The site on this Fur-family transcription regulator from Carboxydothermus posed a problem of mixed chemistry. It was crowded with arginines and lysines, whose charged tips favor water or an acidic partner, yet it also offered nonpolar surface and a scattering of neutral hydrogen-bonding groups. A binder had to accommodate them all side by side.

Target sequence: MNVREAYKILRDKGIKITPQRQALLELFADEKSYTAREIAEKLRRHYPGFSFDTVYRNLKLYCRCGILTETMAPDGIARFSLNTGQHRHYFTCLACGEKVALESCPIEENKFNLPGKVGTITYHRIELFGKCAACEEGKK

Starting minibinder, 84 residues: GLDPNIQLAINIFVDEQGNLEVEAYYGRVGADDDDWEPATVEILYQERFDDRVEFTVRVSFLDSNGNPDYVIRTYRAPKGYANQ

Folding the sequences together gives this model.
């Protein structure tokens, strides 16, 4: 998913592309992960009337449209990022929001020693969270 | 100039072949996103180049008093452009 594809989805669903919705969507062009609060703070510097409730409603709208995905981090705070639509696993930096895709799925399901009662595995979830190298070095 | 109580959204899309689509909305300052109204778009001039499209549009809407109003805007957009 990229921002160009996101605009097509909005148009196909008849969703009005207002300046507020455009500004919100364009923040995800860097392909980073953001909390609703981080997004609201960024938008308020340029749009002082942009309320947190408006931001949150549009984030949830974009999730319902399949443009964004919402991930709950271990700190209990939801983060939003562009929906890739692929079976991908990511590392997310909790300090700066940088999102790094793993090159491949780290799970080879045929290598599990599963008890005989286990049937077919239909999906799994693996998310990595921490601090990126730059943030650990104090460069960010 | 534009009525200070009115905002415009002029959304521009150019495909890889240079086909242009423009859509527009207008709304009062502070209006909820879903309360914005469609504005009428008229392409007054358009020229395709190898790498871009140059065009002029008239966007027509109602001002805050309900009276007809319009703006004329000229743009240059590369092929593959999506509303930036």
């Amino acid at each position: 998913m990229n921002v160009r594809e996101a605009y097509k989805i909005l148009r196909d669903k008849g969703i009005k592309i207002t300046p507020q919705r455009q500004a919100l969507l364009e923040l995800f062009a860097d392909e980073k992960s953001y909390t609703a609060r981080e997004i609201a703070e960024k938008l308020r510097r340029h749009y002082p009337g942009f309320s947190f409730d408006t931001v949150y409603r549009n984030l949830k709208l974009y999730c319902r449209c399949g443009i964004l995905t919402e991930t709950m981090a271990p700190d209990g705070i939801a983060r939003f990022s562009l929906n890739t639509g692929q079976h991908r696993h990511y590392f997310t930096c909790l300090a700066c929001g940088e999102k790094v895709a793993l090159e491949s799925c780290p799970i080879e399901e045929n290598k599990f020693n599963l008890p005989g009662k286990v049937g077919t595995i239909t999906y799994h979830r693996i998310e990595l969270f921490g601090k990126c190298a730059a943030c650990e070095e104090g460069k960010k | 100039g534009l009525d200070p109580n009115i905002q415009l959204a002029i959304n521009i899309f150019v495909d890889e072949q240079g086909n242009l689509e423009v859509e527009a909305y207008y709304g009062r300052v502070g209006a909820d996103d879903d309360d914005w109204e469609p504005a009428t778009v008229e392409i007054l001039y358009q020229e395709r180049f190898d790498d871009r499209v140059e065009f002029t549009v008239r966007v027509s809407f109602l001002d805050s008093n309900g009276n007809p109003d319009y703006v004329i805007r000229t743009y240059r957009a590369p092929k593959g452009y999506a509303n930036q």

All structures here were modelled, and every effect on binding came from computation rather than experiment. Each variant carried mutations in the binder and was compared with the working design, the best one up to that point.

## Variant 1: positions 21 and 81

Glutamine went in place of Glu21, which formed a salt bridge with the target's Arg11, and phenylalanine in place of Tyr81, which grazed the target's Arg4. The variant ranked worse and was dropped. Neither new residue held a steady contact, and the binder's Phe13, Gly80 and Ala82 lost contacts with the target's Tyr7 or Arg4. Losing the charge pair plausibly mattered, though the mutations were not separated.

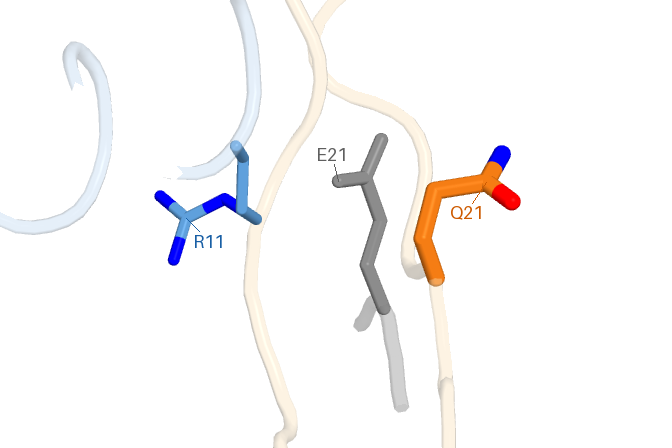
Glutamine in place of Glu21 near the target's Arg11, with the old side chain gray, the new one orange and the target blue. The close-ups each come from a single predicted structure, whose polar contacts are dashed; the text goes by what most predictions agree on, which may be fewer bonds.

## Variant 2: positions 14 and 32

This variant had glutamine in place of Val14, a strand residue brushing the target's Arg4, and glutamate in place of Asp32, a loop residue paired with the target's Arg57. Predicted binding was weaker. Glu32 kept the salt bridge, but Gln14 made no lasting contact. The binder's Phe13 shifted from the target's Tyr7 to Ile17, and Ala82 left Arg4, so disturbed packing may have been the cost.

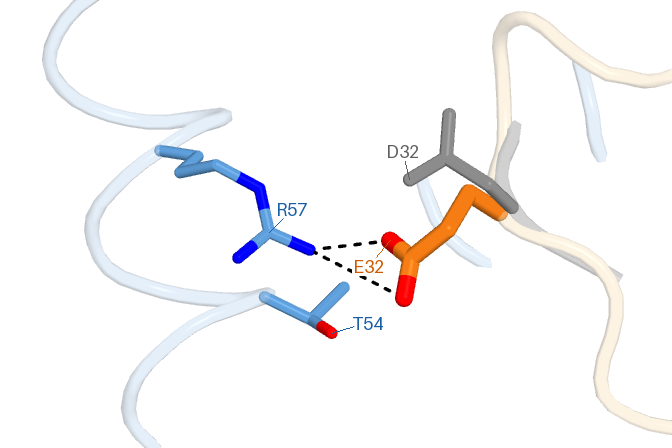
Glutamate in place of Asp32, with the target's Thr54 and Arg57.

## Variant 3: position 36

Tyrosine was put in place of Trp36, a loop residue that lay against the target's Thr18 and Pro19 and made a backbone hydrogen bond to Lys16. The variant ranked higher and became the working design. Tyr36 kept those contacts and added a hydrogen bond to the target's Gln20, suggesting that a ring with a hydroxyl suited this partly polar spot. The binder's Gln7 also settled against the target's Pro19 and Tyr47, and Ile10 gained a backbone bond to Gln22, although Asp34 lost its salt bridge to Arg21.

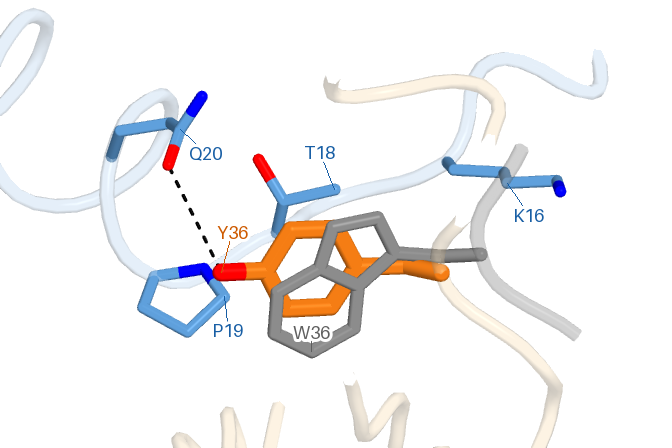
Tyrosine in place of Trp36, with the target's Lys16, Thr18, Pro19 and Gln20.

## Variant 4: position 33

Glutamine was tried in place of Asp33, which hydrogen-bonded to the target's Thr18, Gln20 and Asn58 and formed a salt bridge with Arg21. This was a far poorer predicted binder, with no reliable bound arrangement. The longer, neutral side chain probably could not reproduce a network built around a short carboxylate.

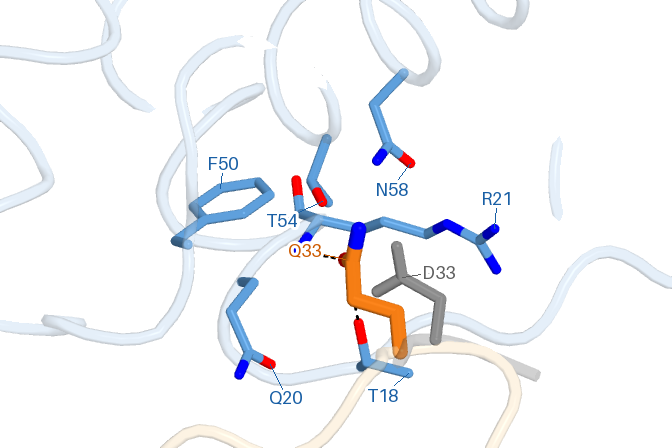
Glutamine in place of Asp33, with the target's Thr18, Gln20, Arg21 and Asn58.

## Variant 5: positions 9 and 10

Glycine went in place of Ala9, which sat against the target's Thr18, Pro19 and Gln22, and asparagine in place of Ile10, whose backbone bonded to that Gln22. The rank was about the same, and the working design stayed. Gly9 only skimmed the target, while Asn10 kept the backbone bond, which needs no particular side chain. The alanine's methyl group seemed dispensable in this pairing.

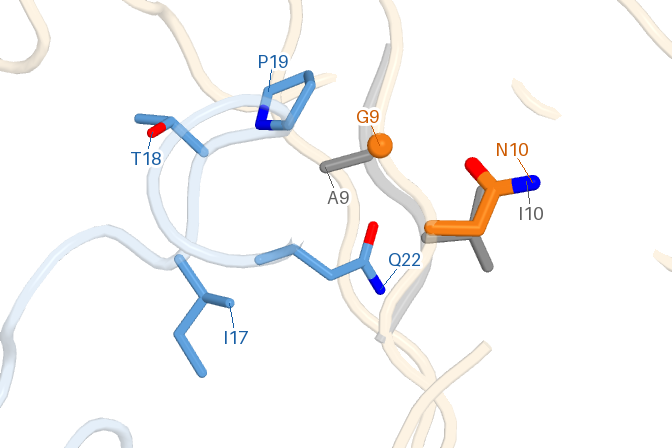
Glycine in place of Ala9 and asparagine in place of Ile10, with the target's Thr18, Pro19 and Gln22.

## Variant 6: positions 13 and 31

Glycine was placed at both Phe13, whose ring rested on the target's Tyr7, Lys8 and Arg11, and Ala31, whose backbone bonded to the target's Gln20. The variant ranked far lower. Gly31 kept its bond, but Gly13 retained only a faint touch on Arg11. Losing the ring's broad packing was the likelier cause, though added backbone flexibility could also have hurt.

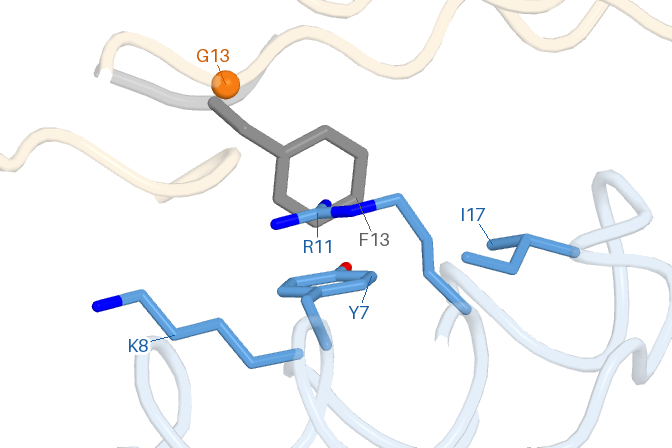
Glycine in place of Phe13, with the target's Tyr7, Lys8 and Arg11.

## Variant 7: positions 33 and 80

The mutations were asparagine in place of Asp33, the center of the polar network around the target's Arg21, and alanine in place of Gly80, whose backbone bonded to the target's Arg4. Predicted binding was weaker. Ala80 kept its bond, and Asn33 still bonded to the target's Thr18 and Gln20, but the links to Asn58 and the charge of Arg21 were gone. Alongside variant 4, this suggested that matching aspartate's size preserved only part of its role.

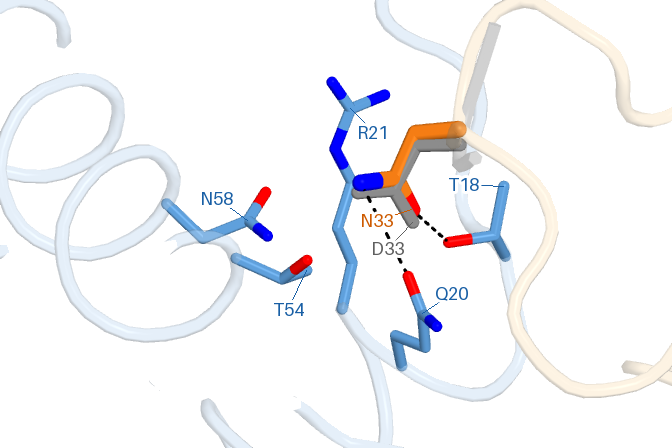
Asparagine in place of Asp33, with the target's Thr18, Gln20, Arg21 and Asn58.

## Variant 8: position 25

Arginine went in place of Tyr25, a strand residue lying along the target's Lys16. The variant ranked far worse, and its placement on the target was uncertain. An aromatic ring can cover a lysine's hydrocarbon stem, whereas arginine likely gave up that fit and brought like charges together.

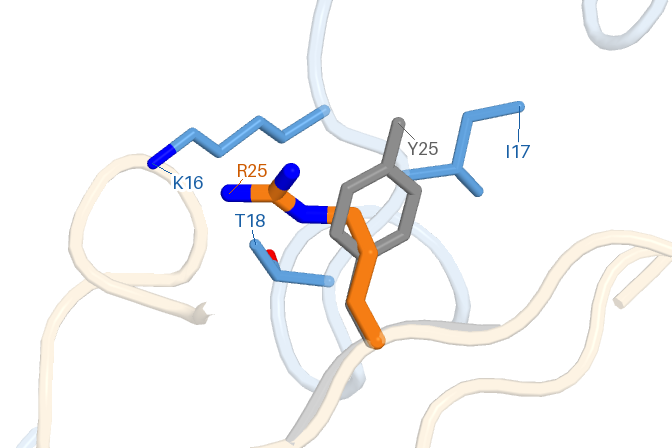
Arginine in place of Tyr25, laid onto the earlier design's pose, with the target's Lys16, Ile17 and Thr18.

## Variant 9: positions 7 and 8

Arginine was put in place of Gln7, which contacted the target's Pro19 and Tyr47, and valine in place of Leu8, which just reached that proline. The result was a better predicted binder, and both mutations joined Tyr36 in the working design. Arg7 lay against Pro19 without the Tyr47 contact, and Val8 remained peripheral. The contacts did not explain the gain.

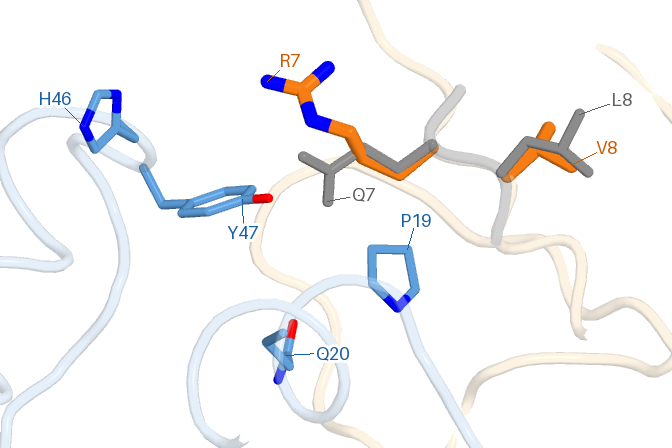
Arginine in place of Gln7 and valine in place of Leu8, with the target's Pro19 and Tyr47.

## Variant 10: positions 9 and 32

Histidine went in place of Ala9, then resting on the target's Thr18 and Pro19, and tyrosine in place of Asp32, the partner of the target's Arg57. The pair ranked lower. His9 bonded to the target's Gln22, but the binder's Ile10 and Asn11 lost their own bonds to it. Tyr32 gave up the salt bridge and hardly met the target. Either crowding or the missing charge could have been responsible.

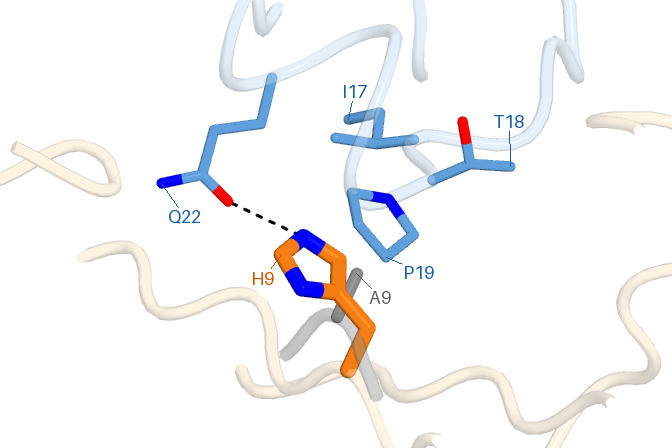
Histidine in place of Ala9, with the target's Thr18, Pro19 and Gln22.

## Variant 11: position 82

Glycine was tried in place of Ala82, which leaned on the target's Arg4 and Lys8. Predicted binding was essentially unchanged, and the mutation was not kept. Gly82 made only glancing contact, while the binder's Tyr81 moved against Arg4, perhaps compensating.

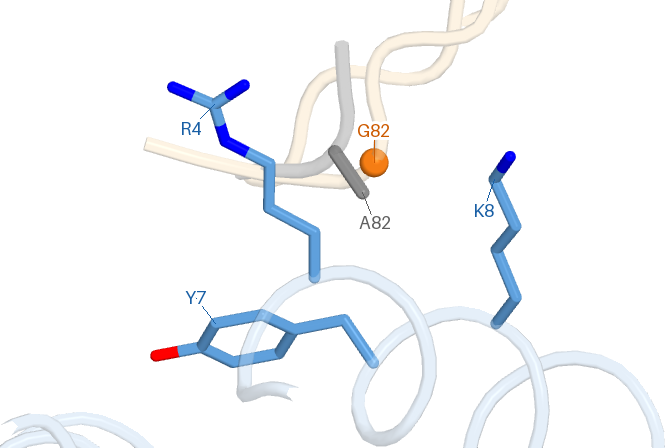
Glycine in place of Ala82, with the target's Arg4, Tyr7 and Lys8.

## Variant 12: positions 9 and 82

This variant had phenylalanine in place of Ala9, beside the target's Thr18 and Pro19, and tryptophan in place of Ala82, beside the target's Arg4 and Lys8. It was a much poorer predicted binder. Phe9 touched only Pro19, and Trp82 lay on the target's Val3, Arg4 and Tyr7. As in variant 10, the binder's Ile10 and Asn11 lost their bonds to the target's Gln22, hinting that bulk at position 9 displaced the strand, although the tryptophan may have contributed.

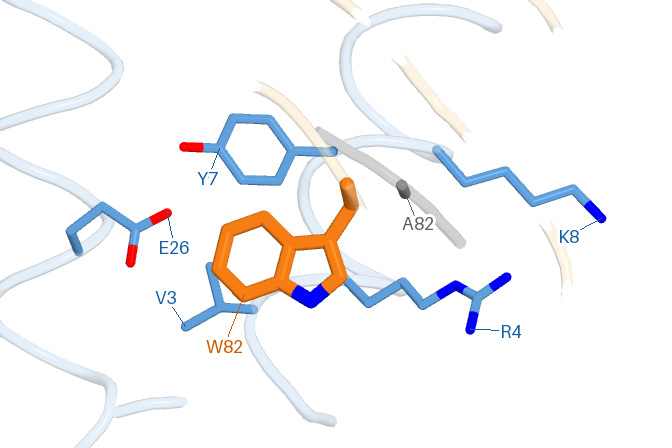
Tryptophan in place of Ala82, with the target's Val3, Arg4, Tyr7 and Lys8.

## Variant 13: positions 25 and 33

Aspartate went in place of Tyr25, the ring on the target's Lys16, and glutamine in place of Asp33, the partner of the target's Arg21. The variant ranked far lower and yielded no trustworthy complex. Gln33 had already done that alone, so little could be learned about Asp25 except that it offered no rescue.

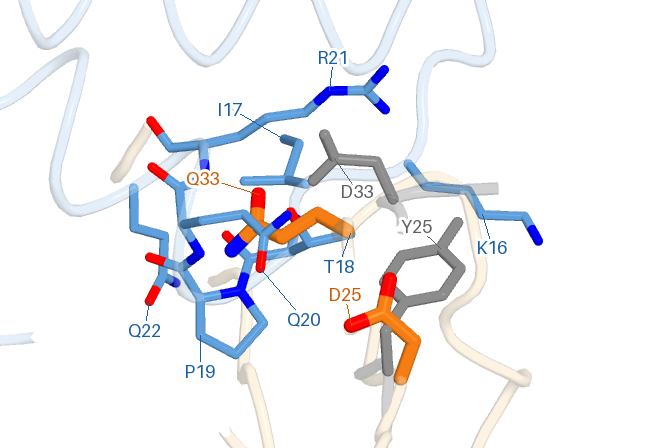
Glutamine in place of Asp33 and aspartate in place of Tyr25, laid onto the earlier design's pose, with the target's Lys16 through Gln22.

## Variant 14: positions 25 and 81

Tryptophan was put in place of Tyr25, on the target's Lys16, and glutamine in place of Tyr81, at the fringe of the target's Arg4. Predicted binding was stronger, and both mutations were carried forward. Trp25 covered the target's Ile17 as well as Lys16. Gln81 packed against Arg4, which also gained hydrogen bonds from the binder's Asn83 and Gln84, while Asn83 lost its bonds to the target's Tyr7 and Gln22. The wider ring, the rearranged tail or both may have helped.

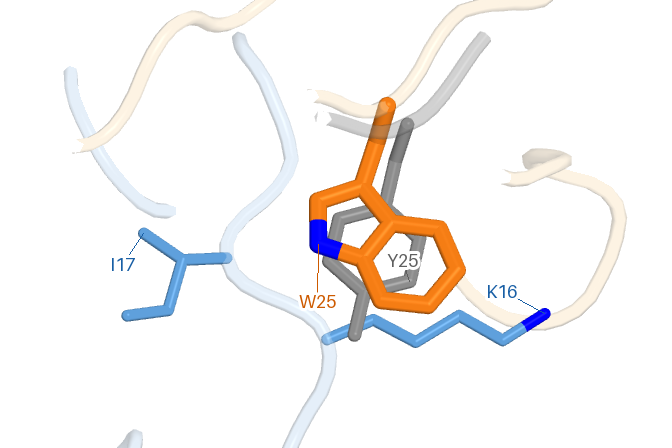
Tryptophan in place of Tyr25, with the target's Lys16 and Ile17.

## Variant 15: position 7

Glutamine returned in place of Arg7, which by then touched the target's Pro19 and Tyr47. The variant ranked about level, so arginine stayed. Gln7 kept only the proline contact, suggesting that neither the charge nor the reach to Tyr47 mattered much here.

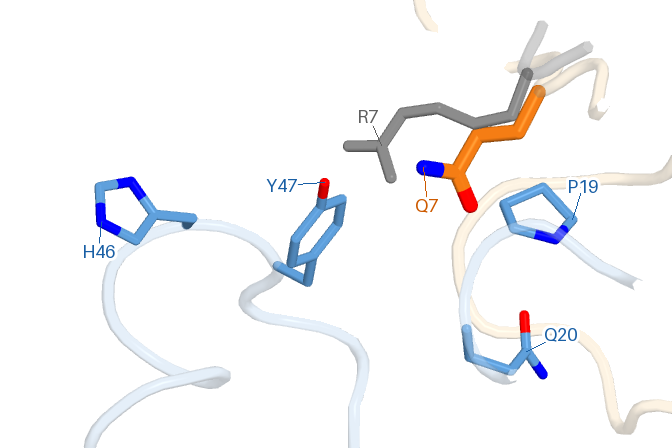
Glutamine in place of Arg7, with the target's Pro19 and Tyr47.

## Variant 16: position 8

Isoleucine was tried in place of Val8, which made slight contact with the target's Pro19. Predicted binding hardly moved, and valine was retained. Ile8 was equally marginal to the interface, so its extra carbon apparently found nothing useful to cover.

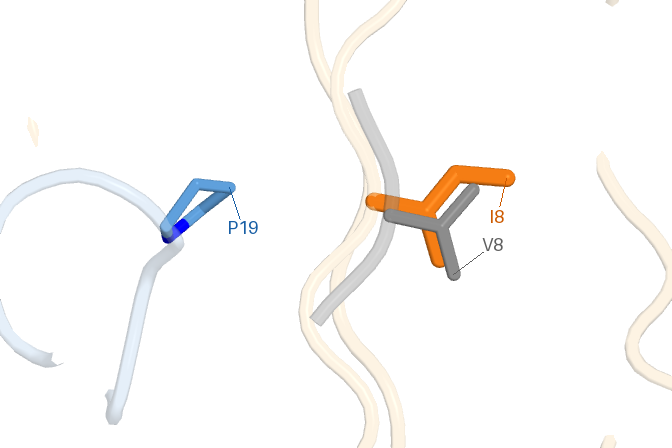
Isoleucine in place of Val8, with the target's Pro19.

## Variant 17: positions 9 and 25

Lysine went in place of Ala9, against the target's Thr18 and Pro19, and valine in place of Trp25, across the target's Lys16 and Ile17. The variant ranked far worse and could not be positioned with confidence. A long cation in a close-fitting spot and the removal of a broad ring were both plausible causes.

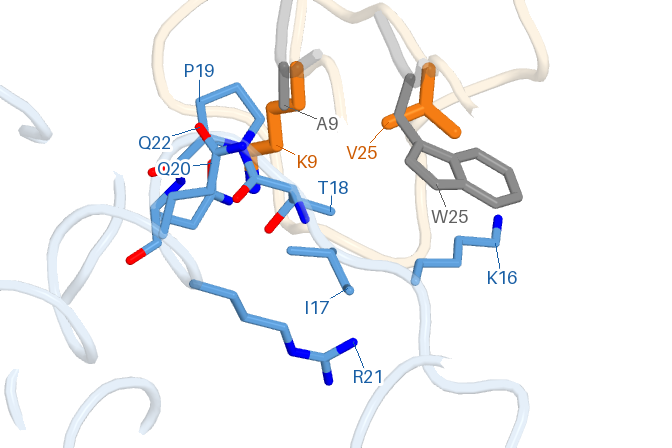
Lysine in place of Ala9 and valine in place of Trp25, laid onto the earlier design's pose, with the target's Lys16 through Gln22.

## Variant 18: positions 9 and 84

Arginine was put in place of Ala9, next to the target's Thr18 and Pro19, and asparagine in place of Gln84, which bonded to and lay against the target's Arg4. Predicted binding was far weaker, with no dependable model of the complex. This fitted the pattern of larger residues at position 9, though the shorter terminal side chain could not be excluded.

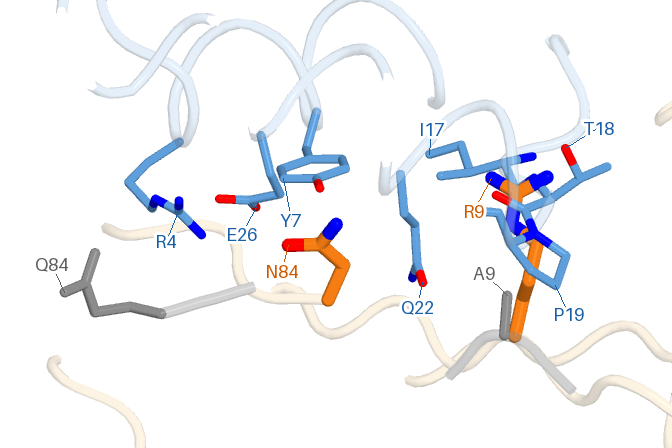
Arginine in place of Ala9 and asparagine in place of Gln84, laid onto the earlier design's pose, with the target's Arg4, Thr18, Pro19 and Gln22.

## The final design and the target's preferences

Variant 14 was the best overall, differing from the start by Arg7, Val8, Trp25, Tyr36 and Gln81. It ranked far better than the starting design, and its interface was predicted with confidence.

Final sequence: GLDPNIRVAINIFVDEQGNLEVEAWYGRVGADDDDYEPATVEILYQERFDDRVEFTVRVSFLDSNGNPDYVIRTYRAPKGQANQ

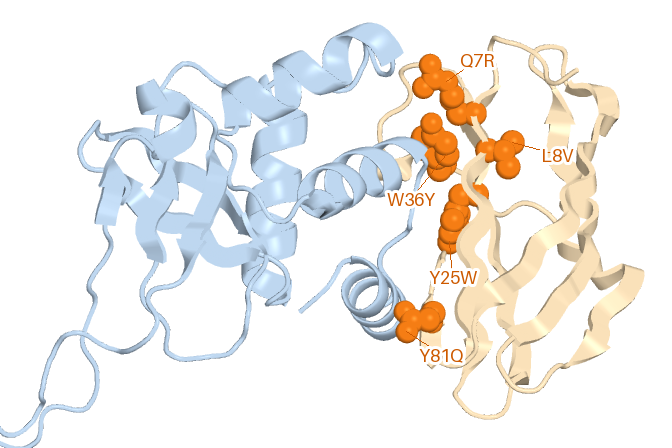
The whole final complex, with the target pale blue, the binder pale orange and the side chains that differ from the start as orange spheres.

The predictions favored a short acid at binder position 33, where aspartate joined the target's Thr18, Gln20, Arg21 and Asn58. Acids at 21 and 32, facing the target's Arg11 and Arg57, also looked useful, though they were changed only alongside other residues.

Aromatic rings were favored at three binder positions: phenylalanine at 13 over the target's Tyr7, Lys8 and Arg11; tryptophan or tyrosine at 25 along Lys16; and tyrosine at 36, covering Thr18 and Pro19 while bonding to Gln20. Position 9 appeared to need a small residue, leaving room for the binder's Ile10 and Asn11 to bond to the target's Gln22. A polar tail with glutamines at 81 and 84 accommodated the target's Arg4, while positions 7, 8 and 82 tolerated modest changes.

The predictions argued most directly against glutamine at 33 and arginine at 25. With the caution due to paired mutations, they also disfavored neutralizing the interface acids, removing the rings at 13 or 25, and putting bulky or positively charged side chains at 9.